Student: The target is a DinB-like domain-containing protein from Chloroflexota. Its site is a mostly helical surface with an adjoining loop, mixing charged and aromatic side chains.

Target sequence: MRLAEKKGRVLMTTDVNIDNLIAEVEEVVAKGIAYVQDNAESEVKIDIWTPREVLCHWIYWHAATAEGMETAASGEGPHRIYADTDEMNARSVGRKSGVSVAWLVEEMEELQERLASAARAMPDINAVVVVRGDGSEATGAQRLETIVQHWNEHLGEMAEAAAQA

Starting minibinder, 76 residues: MTKEEAKEKLSYLLDEAAKAFKNGDADKYDKTIDDIHKVKYEYLSLSDVREVFEEFARRIAESYNSEALSEPRVEV

Folding the sequences together gives this model.
Amino acid sequence: MRLAEKKGRVLMTTDVNIDNLIAEVEEVVAKGIAYVQDNAESEVKIDIWTPREVLCHWIYWHAATAEGMETAASGEGPHRIYADTDEMNARSVGRKSGVSVAWLVEEMEELQERLASAARAMPDINAVVVVRGDGSEATGAQRLETIVQHWNEHLGEMAEAAAQA
Amino acid sequence: MTKEEAKEKLSYLLDEAAKAFKNGDADKYDKTIDDIHKVKYEYLSLSDVREVFEEFARRIAESYNSEALSEPRVEV
């Protein structure tokens, strides 16, 4: 209930604690990296992706989010994704075919630092940072919340799939 | 391709991607991203890639500052 009015007319667009949101993202990223490192050679899939491929997918969205935060902060506008989401997800995995988990983990660690820095540098975390191929928009705050939610969902799915293999 | 040639090509491709993004040229942007991935993953170490990306980011930040407000006032 971040938009609830507390003191008359003062618009509380958000009391988003940016540091708390970033810390939540950092925690889920650390968990995701650890899981994928422990399962680097697993061929167990959630739907169509192995743990390595899930990391490839995560890297794409982190990079798109960080770039959008940077360009929104500079006044150049959000990052635009021109293909539909399913196509971009498939491209993000295919572009990293054959790349080692060790390489991808280091890349994700650097991207997490970039993302955290970009989020803190935004003048307004509620500015739009990503526009998807269907035209839907996401603000910086929304992207941070979505990352936490979707990484936890994938982690749960991978753990469940591994238990049944 | 030598490491130095690959680093130069990556830097060039980053400039091309930024131009395509600024122009709204989705097809060129996506194609340039594909080329970036090939150079990055096939010819360079992560530390080499990091150097190129960090230098690119610095150039972009300085360009924005020069256009917006900061460099004419910051004497070095």
């Amino acid at each position: 209930m971040r938009l609830a009015e507390k003191k008359g007319r003062v618009l509380m667009t958000t009391d988003v604690n940016i540091d708390n949101l970033i810390a939540e993202v950092e925690e889920v990223v650390a968990k995701g990296i650890a899981y994928v490192q422990d399962n680097a050679e697993s061929e167990v899939k959630i739907d169509i992706w192995t743990p390595r491929e899930v990391l490839c997918h995560w890297i794409y969205w982190h990079a798109a989010t960080a770039e959008g935060m940077e360009t929104a902060a500079s006044g150049e506008g959000p990052h635009r994704i021109y293909a539909d989401t399913d196509e971009m997800n498939a491209r993000s995995v295919g572009r990293k075919s054959g790349v080692s988990v060790a390489w991808l983990v280091e890349e994700m660690e650097e991207l997490q630092e970039r993302l955290a820095s970009a989020a803190r540098a935004m003048p307004d975390i509620n500015a739009v940072v990503v526009v998807r191929g269907d035209g839907s928009e996401a603000t910086g705050a929304q992207r941070l919340e979505t990352i936490v939610q979707h990484w936890n969902e994938h982690l749960g799915e991978m753990a469940e799939a591994a238990a049944q293999a | 391709m030598t490491k130095e040639e690959a680093k130069e090509k990556l830097s060039y491709l980053l400039d091309e991607a930024a131009k395509a993004f600024k122009n709204g040229d989705a097809d060129k942007y996506d194609k340039t991203i594909d080329d970036i991935h090939k150079v990055k993953y096939e010819y360079l170490s992560l530390s080499d890639v990091r150097e190129v990306f960090e230098e690119f980011a610095r150039r972009i930040a300085e360009s924005y500052n020069s256009e917006a407000l900061s460099e004419p006032r910051v004497e070095v």

How do they meet?

Tutor: Structures and binding outcomes alike are a model's in silico predictions, not measurements. The binder's second helix lies against target Tyr82, Arg91, Arg95, Trp103 and Glu107, and its third helix also reaches Trp103. Each design is made from the best so far, the template.

Student: What does P72G do? That loop proline has no lasting target contact.

Tutor: The design scores about level with the template, which stays. Glycine allows more backbone freedom but finds no contact either.

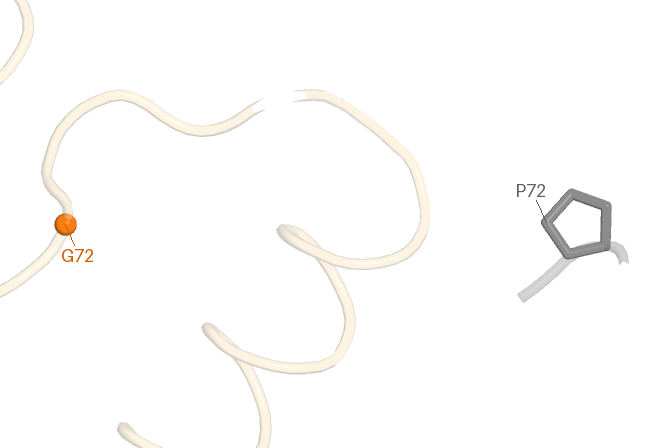
P72G, with the old side chain gray and the new residue orange; target residues, otherwise blue, are too distant to appear. Dashes in these pictures mark polar contacts in a single prediction; the description keeps to bonds found in a majority of the models.

Student: What about A26W, L44V and L46F? Binder Ala26 rests on target Tyr82, Leu44 grazes target Trp103, and Leu46 meets target Trp103 and Glu106.

Tutor: This design is far less likely to bind, by the model. It cannot be placed reliably. Bulky rings may crowd the interface, but no single substitution can be blamed.

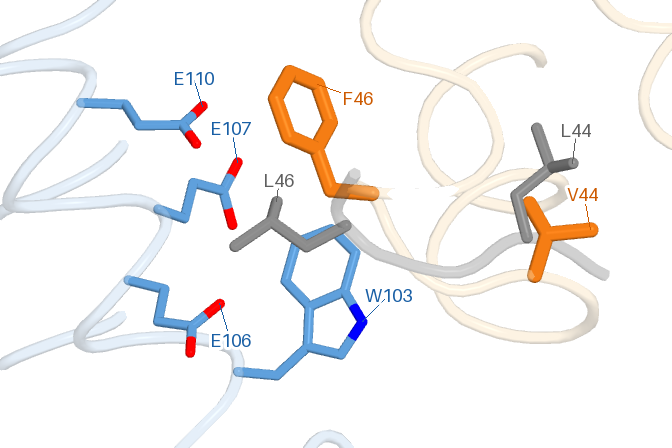
L46F and L44V, overlaid on the template's pose near target Trp103, Glu106, Glu107 and Glu110.

Student: And K40R with R50D? In helix 2, Lys40 lies against target Trp103 and forms a salt bridge with Glu107; in helix 3, Arg50 skims target Glu110.

Tutor: The pair scores far below the template, with no dependable binding arrangement. Arginine keeps the charge but may fit poorly, or aspartate may repel target Glu110.

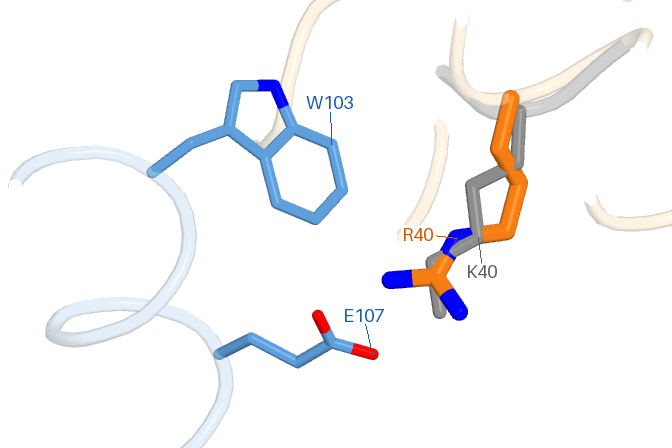
K40R, overlaid on the template's pose beside target Trp103 and Glu107.

Student: How about F21Y and D30F? Phe21 in helix 1 brushes target Arg80. Asp30 in helix 2 has a salt bridge to target Arg91 and a backbone hydrogen bond to Arg95.

Tutor: The design is predicted to bind more tightly and becomes the template. Tyr21 hydrogen-bonds to the backbone of target Arg80, and meets Tyr82 through packing and a backbone hydrogen bond. Phe30 nestles among target Tyr82, Ala83, Met88 and Arg91, while binder Tyr29 joins in against Tyr82. Together, these gains probably outweigh the lost salt bridge.

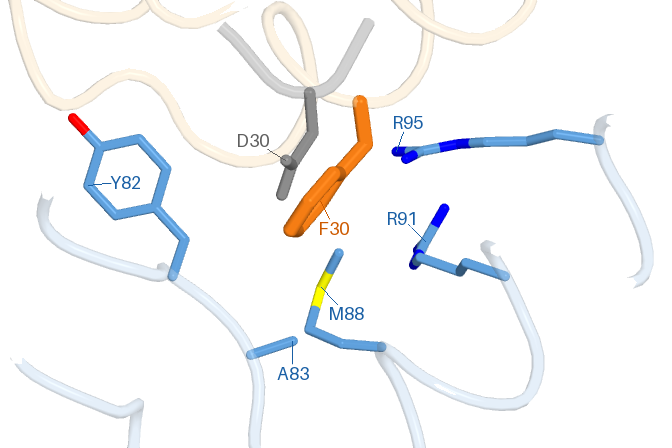
D30F among target Tyr82, Ala83, Met88, Arg91 and Arg95.

Student: What happens with R73H? This loop arginine leans on target His79.

Tutor: It scores above the template and is carried forward. His73 makes a backbone hydrogen bond to target Glu67 and presses against Thr71. The compact ring may let the loop settle better.

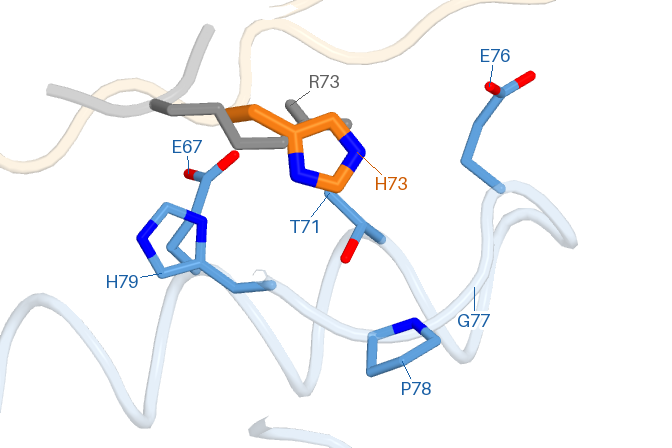
R73H near target Glu67, Thr71 and His79.

Student: And A57K with S66E? Neither helix 3 residue has a steady target partner.

Tutor: This is expected to be a stronger binder, so both substitutions stay. Lys57 forms salt bridges with target Glu67 and Glu70, despite positive Arg114 nearby, and binder Arg50 now rests on target Glu110. Glu66 makes no contact, making lysine the likelier contributor, though it is not isolated.

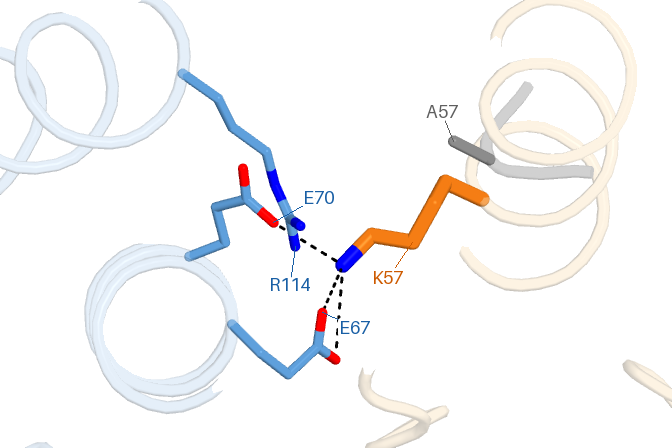
A57K beside target Glu67, Glu70 and Arg114.

Student: What of K40L and E71N? Lys40 still engages target Trp103 and Glu107, and the binder loop's Glu71 has a backbone hydrogen bond to target Glu76.

Tutor: The design is predicted to bind far more weakly. Leu40 only grazes Trp103 and cannot form the salt bridge, while Asn71 loses contact. Binder Tyr41 gains a hydrogen bond to target Lys96, but binder Tyr29 and Asp34 lose their partners, suggesting that helix 2 sits differently.

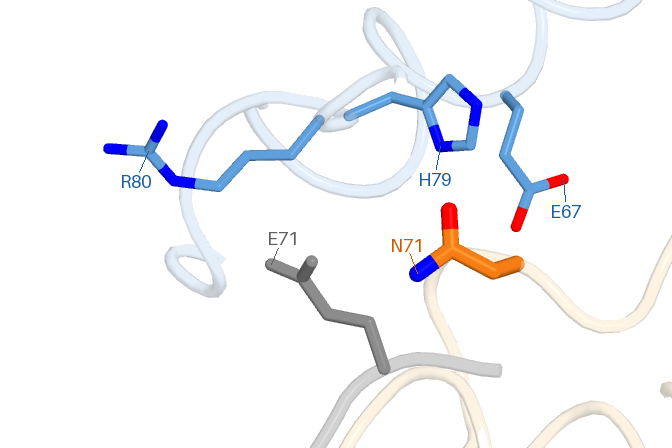
E71N with target Glu67, His79 and Arg80.

Student: Suppose K40V replaces that lysine, alongside I33D? Ile33, also in helix 2, lies along target Arg95.

Tutor: That scores far below the template. Val40 touches target Trp103 without bridging to Glu107. Asp33 pairs with Arg95, but binder Asp34 loses its own bridge there. Position 40 may need both lysine's charge and its shape, although every replacement comes with another substitution.

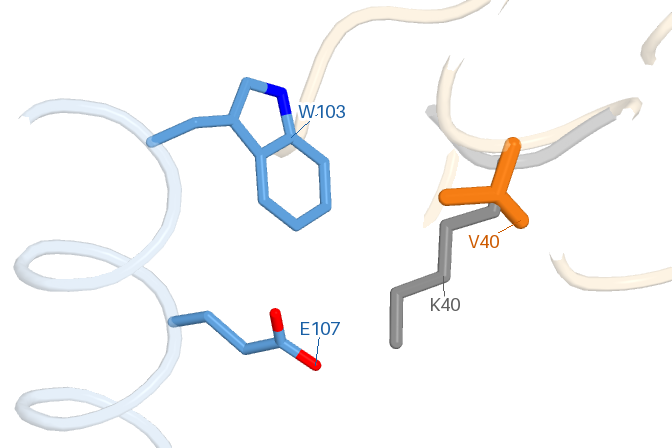
K40V beside target Trp103 and Glu107.

Student: What about S70N, E75A and V76E in the binder's tail? Ser70 brushes target Glu76, Glu75 rests on target Tyr60, and Val76 has no steady partner.

Tutor: By the model, this design is less likely to bind. Asn70 remains marginal, Ala75 moves onto target Ala63 and Ala64, and binder Glu76 skims Ala63. Binder Tyr41, Arg50 and Phe53 each lose some packing, so the tail may influence how the helices sit.

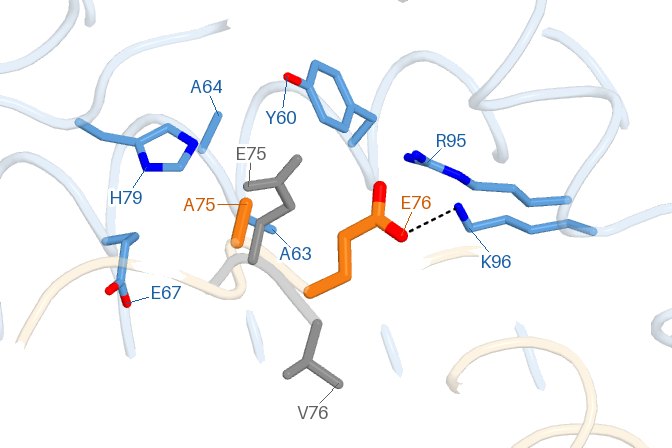
E75A and V76E near target Tyr60, Ala63, Ala64 and Arg95.

Student: And Y21I, Y29V and K57Y? Both tyrosines contact target Tyr82, Tyr21 also bonds to target Arg80, and Lys57 pairs with target Glu67 and Glu70.

Tutor: A much weaker binder is expected. Ile21 and Val29 still reach Tyr82, but the Arg80 hydrogen bond disappears. Tyr57 trades the salt bridges for a hydrogen bond to target Arg114, which binder Phe53 leaves. The lost hydroxyl at 21 and charge at 57 are both plausible causes.

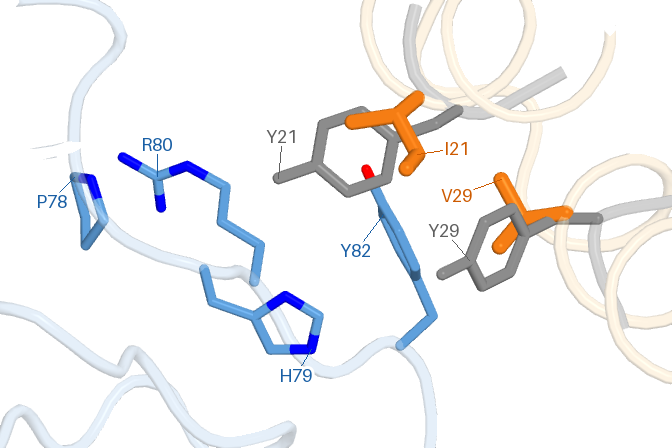
Y21I and Y29V by target Pro78, His79, Arg80 and Tyr82.

Student: How do D35E, Y64R and E71S fare? Asp35 in helix 2 has no target partner. Tyr64 in helix 3 and Glu71 in the loop both hydrogen-bond to target Glu76.

Tutor: Together they score above the template and are all kept. Arg64 lies against target Glu76 and forms a salt bridge, Ser71 just brushes it, and Glu35 stays clear. Charge pairing is the likeliest explanation, though the three are not separated.

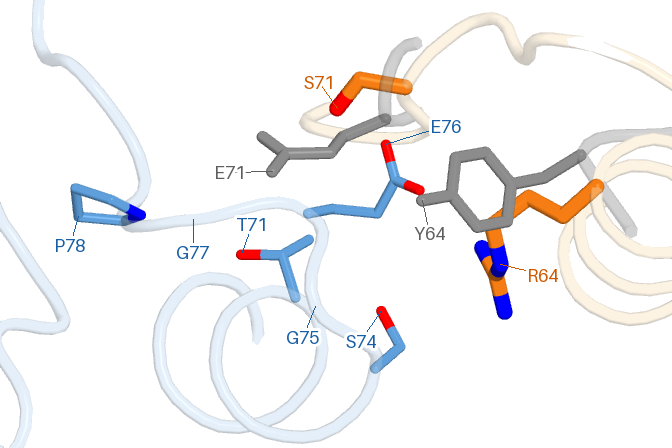
Y64R and E71S near target Thr71, Ser74 and Glu76.

Student: What does Y41N do? Tyr41 in helix 2 sits against target Lys96, Val99 and Trp103 and hydrogen-bonds to Glu107.

Tutor: Binding becomes far less likely, by the model, and no trustworthy placement emerges. This lone substitution points to Tyr41 as an anchor: asparagine is probably too short and polar to cover that patch.

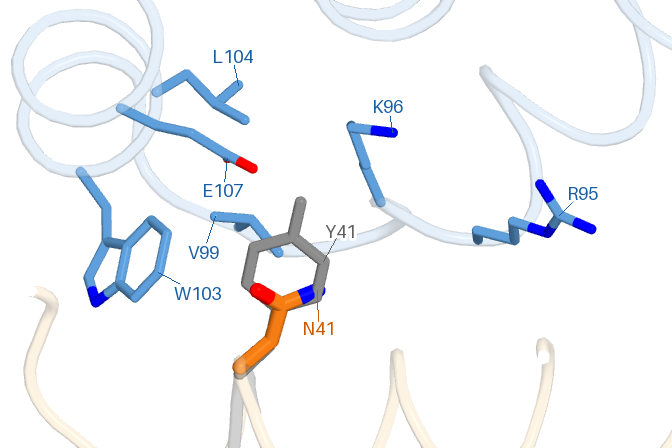
Y41N, overlaid on the template's pose among target Lys96, Val99, Trp103 and Glu107.

Student: Y21F and H73R restore starting residues. Tyr21 holds target Arg80 and Tyr82; His73 contacts target Glu67, Thr71 and His79. What follows?

Tutor: The design scores far below the template. Phe21 keeps Tyr82 but lacks the hydroxyl for Arg80's backbone, and Arg73 retains only His79. This agrees with the earlier gain from histidine alone; the hydroxyl's share remains uncertain.

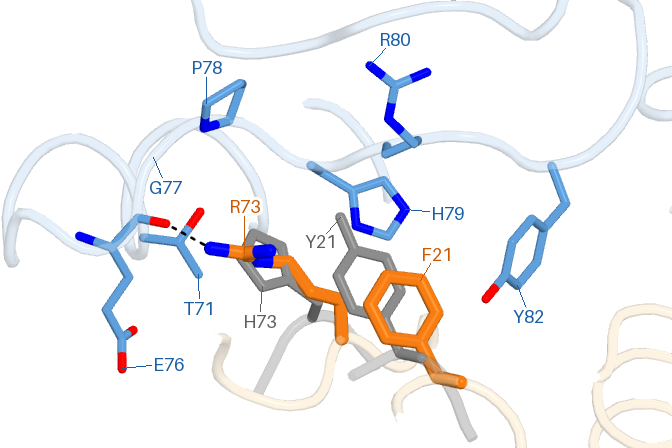
H73R and Y21F with target Thr71, His79, Arg80 and Tyr82.

Student: And E42N with P72G? Glu42 in helix 2 has no lasting target contact, while Pro72 now grazes target Glu67, Thr71 and Glu76.

Tutor: Predicted binding is essentially unchanged, and the template stays. Neither new residue engages the target, so proline's light contacts seem dispensable.

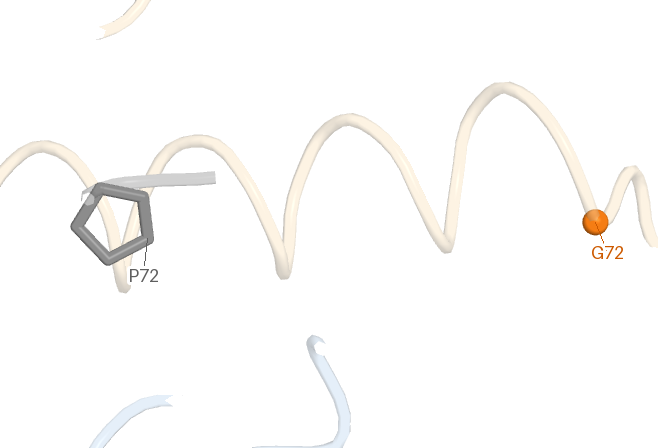
P72G, with no target residue near enough to draw.

Student: What about L46Q, F53M and L69R? In helix 3, Leu46 meets target Trp103, Glu106, Glu107 and Glu110, and Phe53 lies on target Arg114. The loop's Leu69 skims target Glu76.

Tutor: This design is predicted to bind more weakly. Gln46 keeps the same neighbours, but Met53 and Arg69 lose touch, even as binder Leu44 and Val49 gain contacts with target Trp103. Losing an aromatic face against arginine, or putting a polar group beside tryptophan, may be the cost.

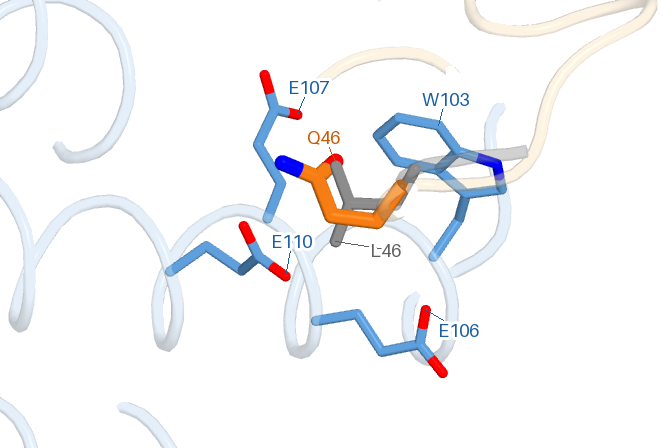
L46Q among target Trp103, Glu106, Glu107 and Glu110.

Student: And K57R with V74Y? Lys57 bridges target Glu67 and Glu70, and the loop's Val74 brushes Glu67.

Tutor: It is expected to be a far weaker binder. Arg57 loses the salt bridges yet stays near positive target Arg114, and Tyr74 still only brushes Glu67. Binder Leu46 and Phe53 also lose packing. Repulsion without compensating attraction may explain it, though the tyrosine could contribute.

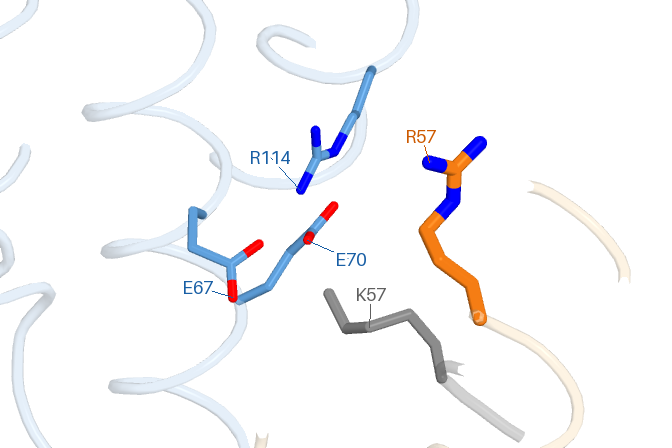
K57R beside target Glu67, Glu70 and Arg114.

Student: Which design is best overall?

Tutor: The template carrying F21Y, D30F, D35E, A57K, Y64R, S66E, E71S and R73H, which scores far above the start.

Its sequence: MTKEEAKEKLSYLLDEAAKAYKNGDADKYFKTIDEIHKVKYEYLSLSDVREVFEEFKRRIAESRNEEALSSPHVEV

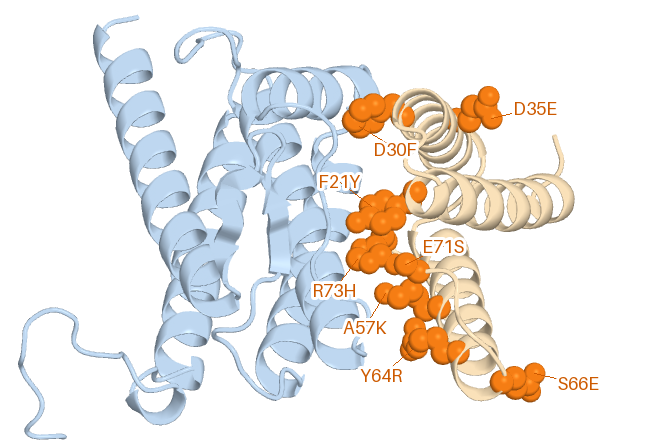
The whole final complex, target pale blue and binder pale orange, with side chains that differ from the start as orange spheres.

Student: So what does this target want from a binder?

Tutor: The predictions favor aromatic anchors: Tyr41 by target Val99 and Trp103, Tyr21, Tyr29 and Phe30 around target Tyr82, and Phe53 on target Arg114. They also favor nonpolar Leu46 beside target Trp103 and compact His73 by target Thr71. Around these go complementary charges: Asp34 and Glu75 for target Arg95, Lys40 for target Glu107, Arg50 for target Glu110, Lys57 for target Glu67 and Glu70, and Arg64 for target Glu76.

Of these, only positions 41 and 73 are tested alone, so the rest is inference. The predictions argue against shrinking the aromatic anchors, adding bulk at 26 and 46 together, or replacing the lysines at 40 and 57, even with arginine.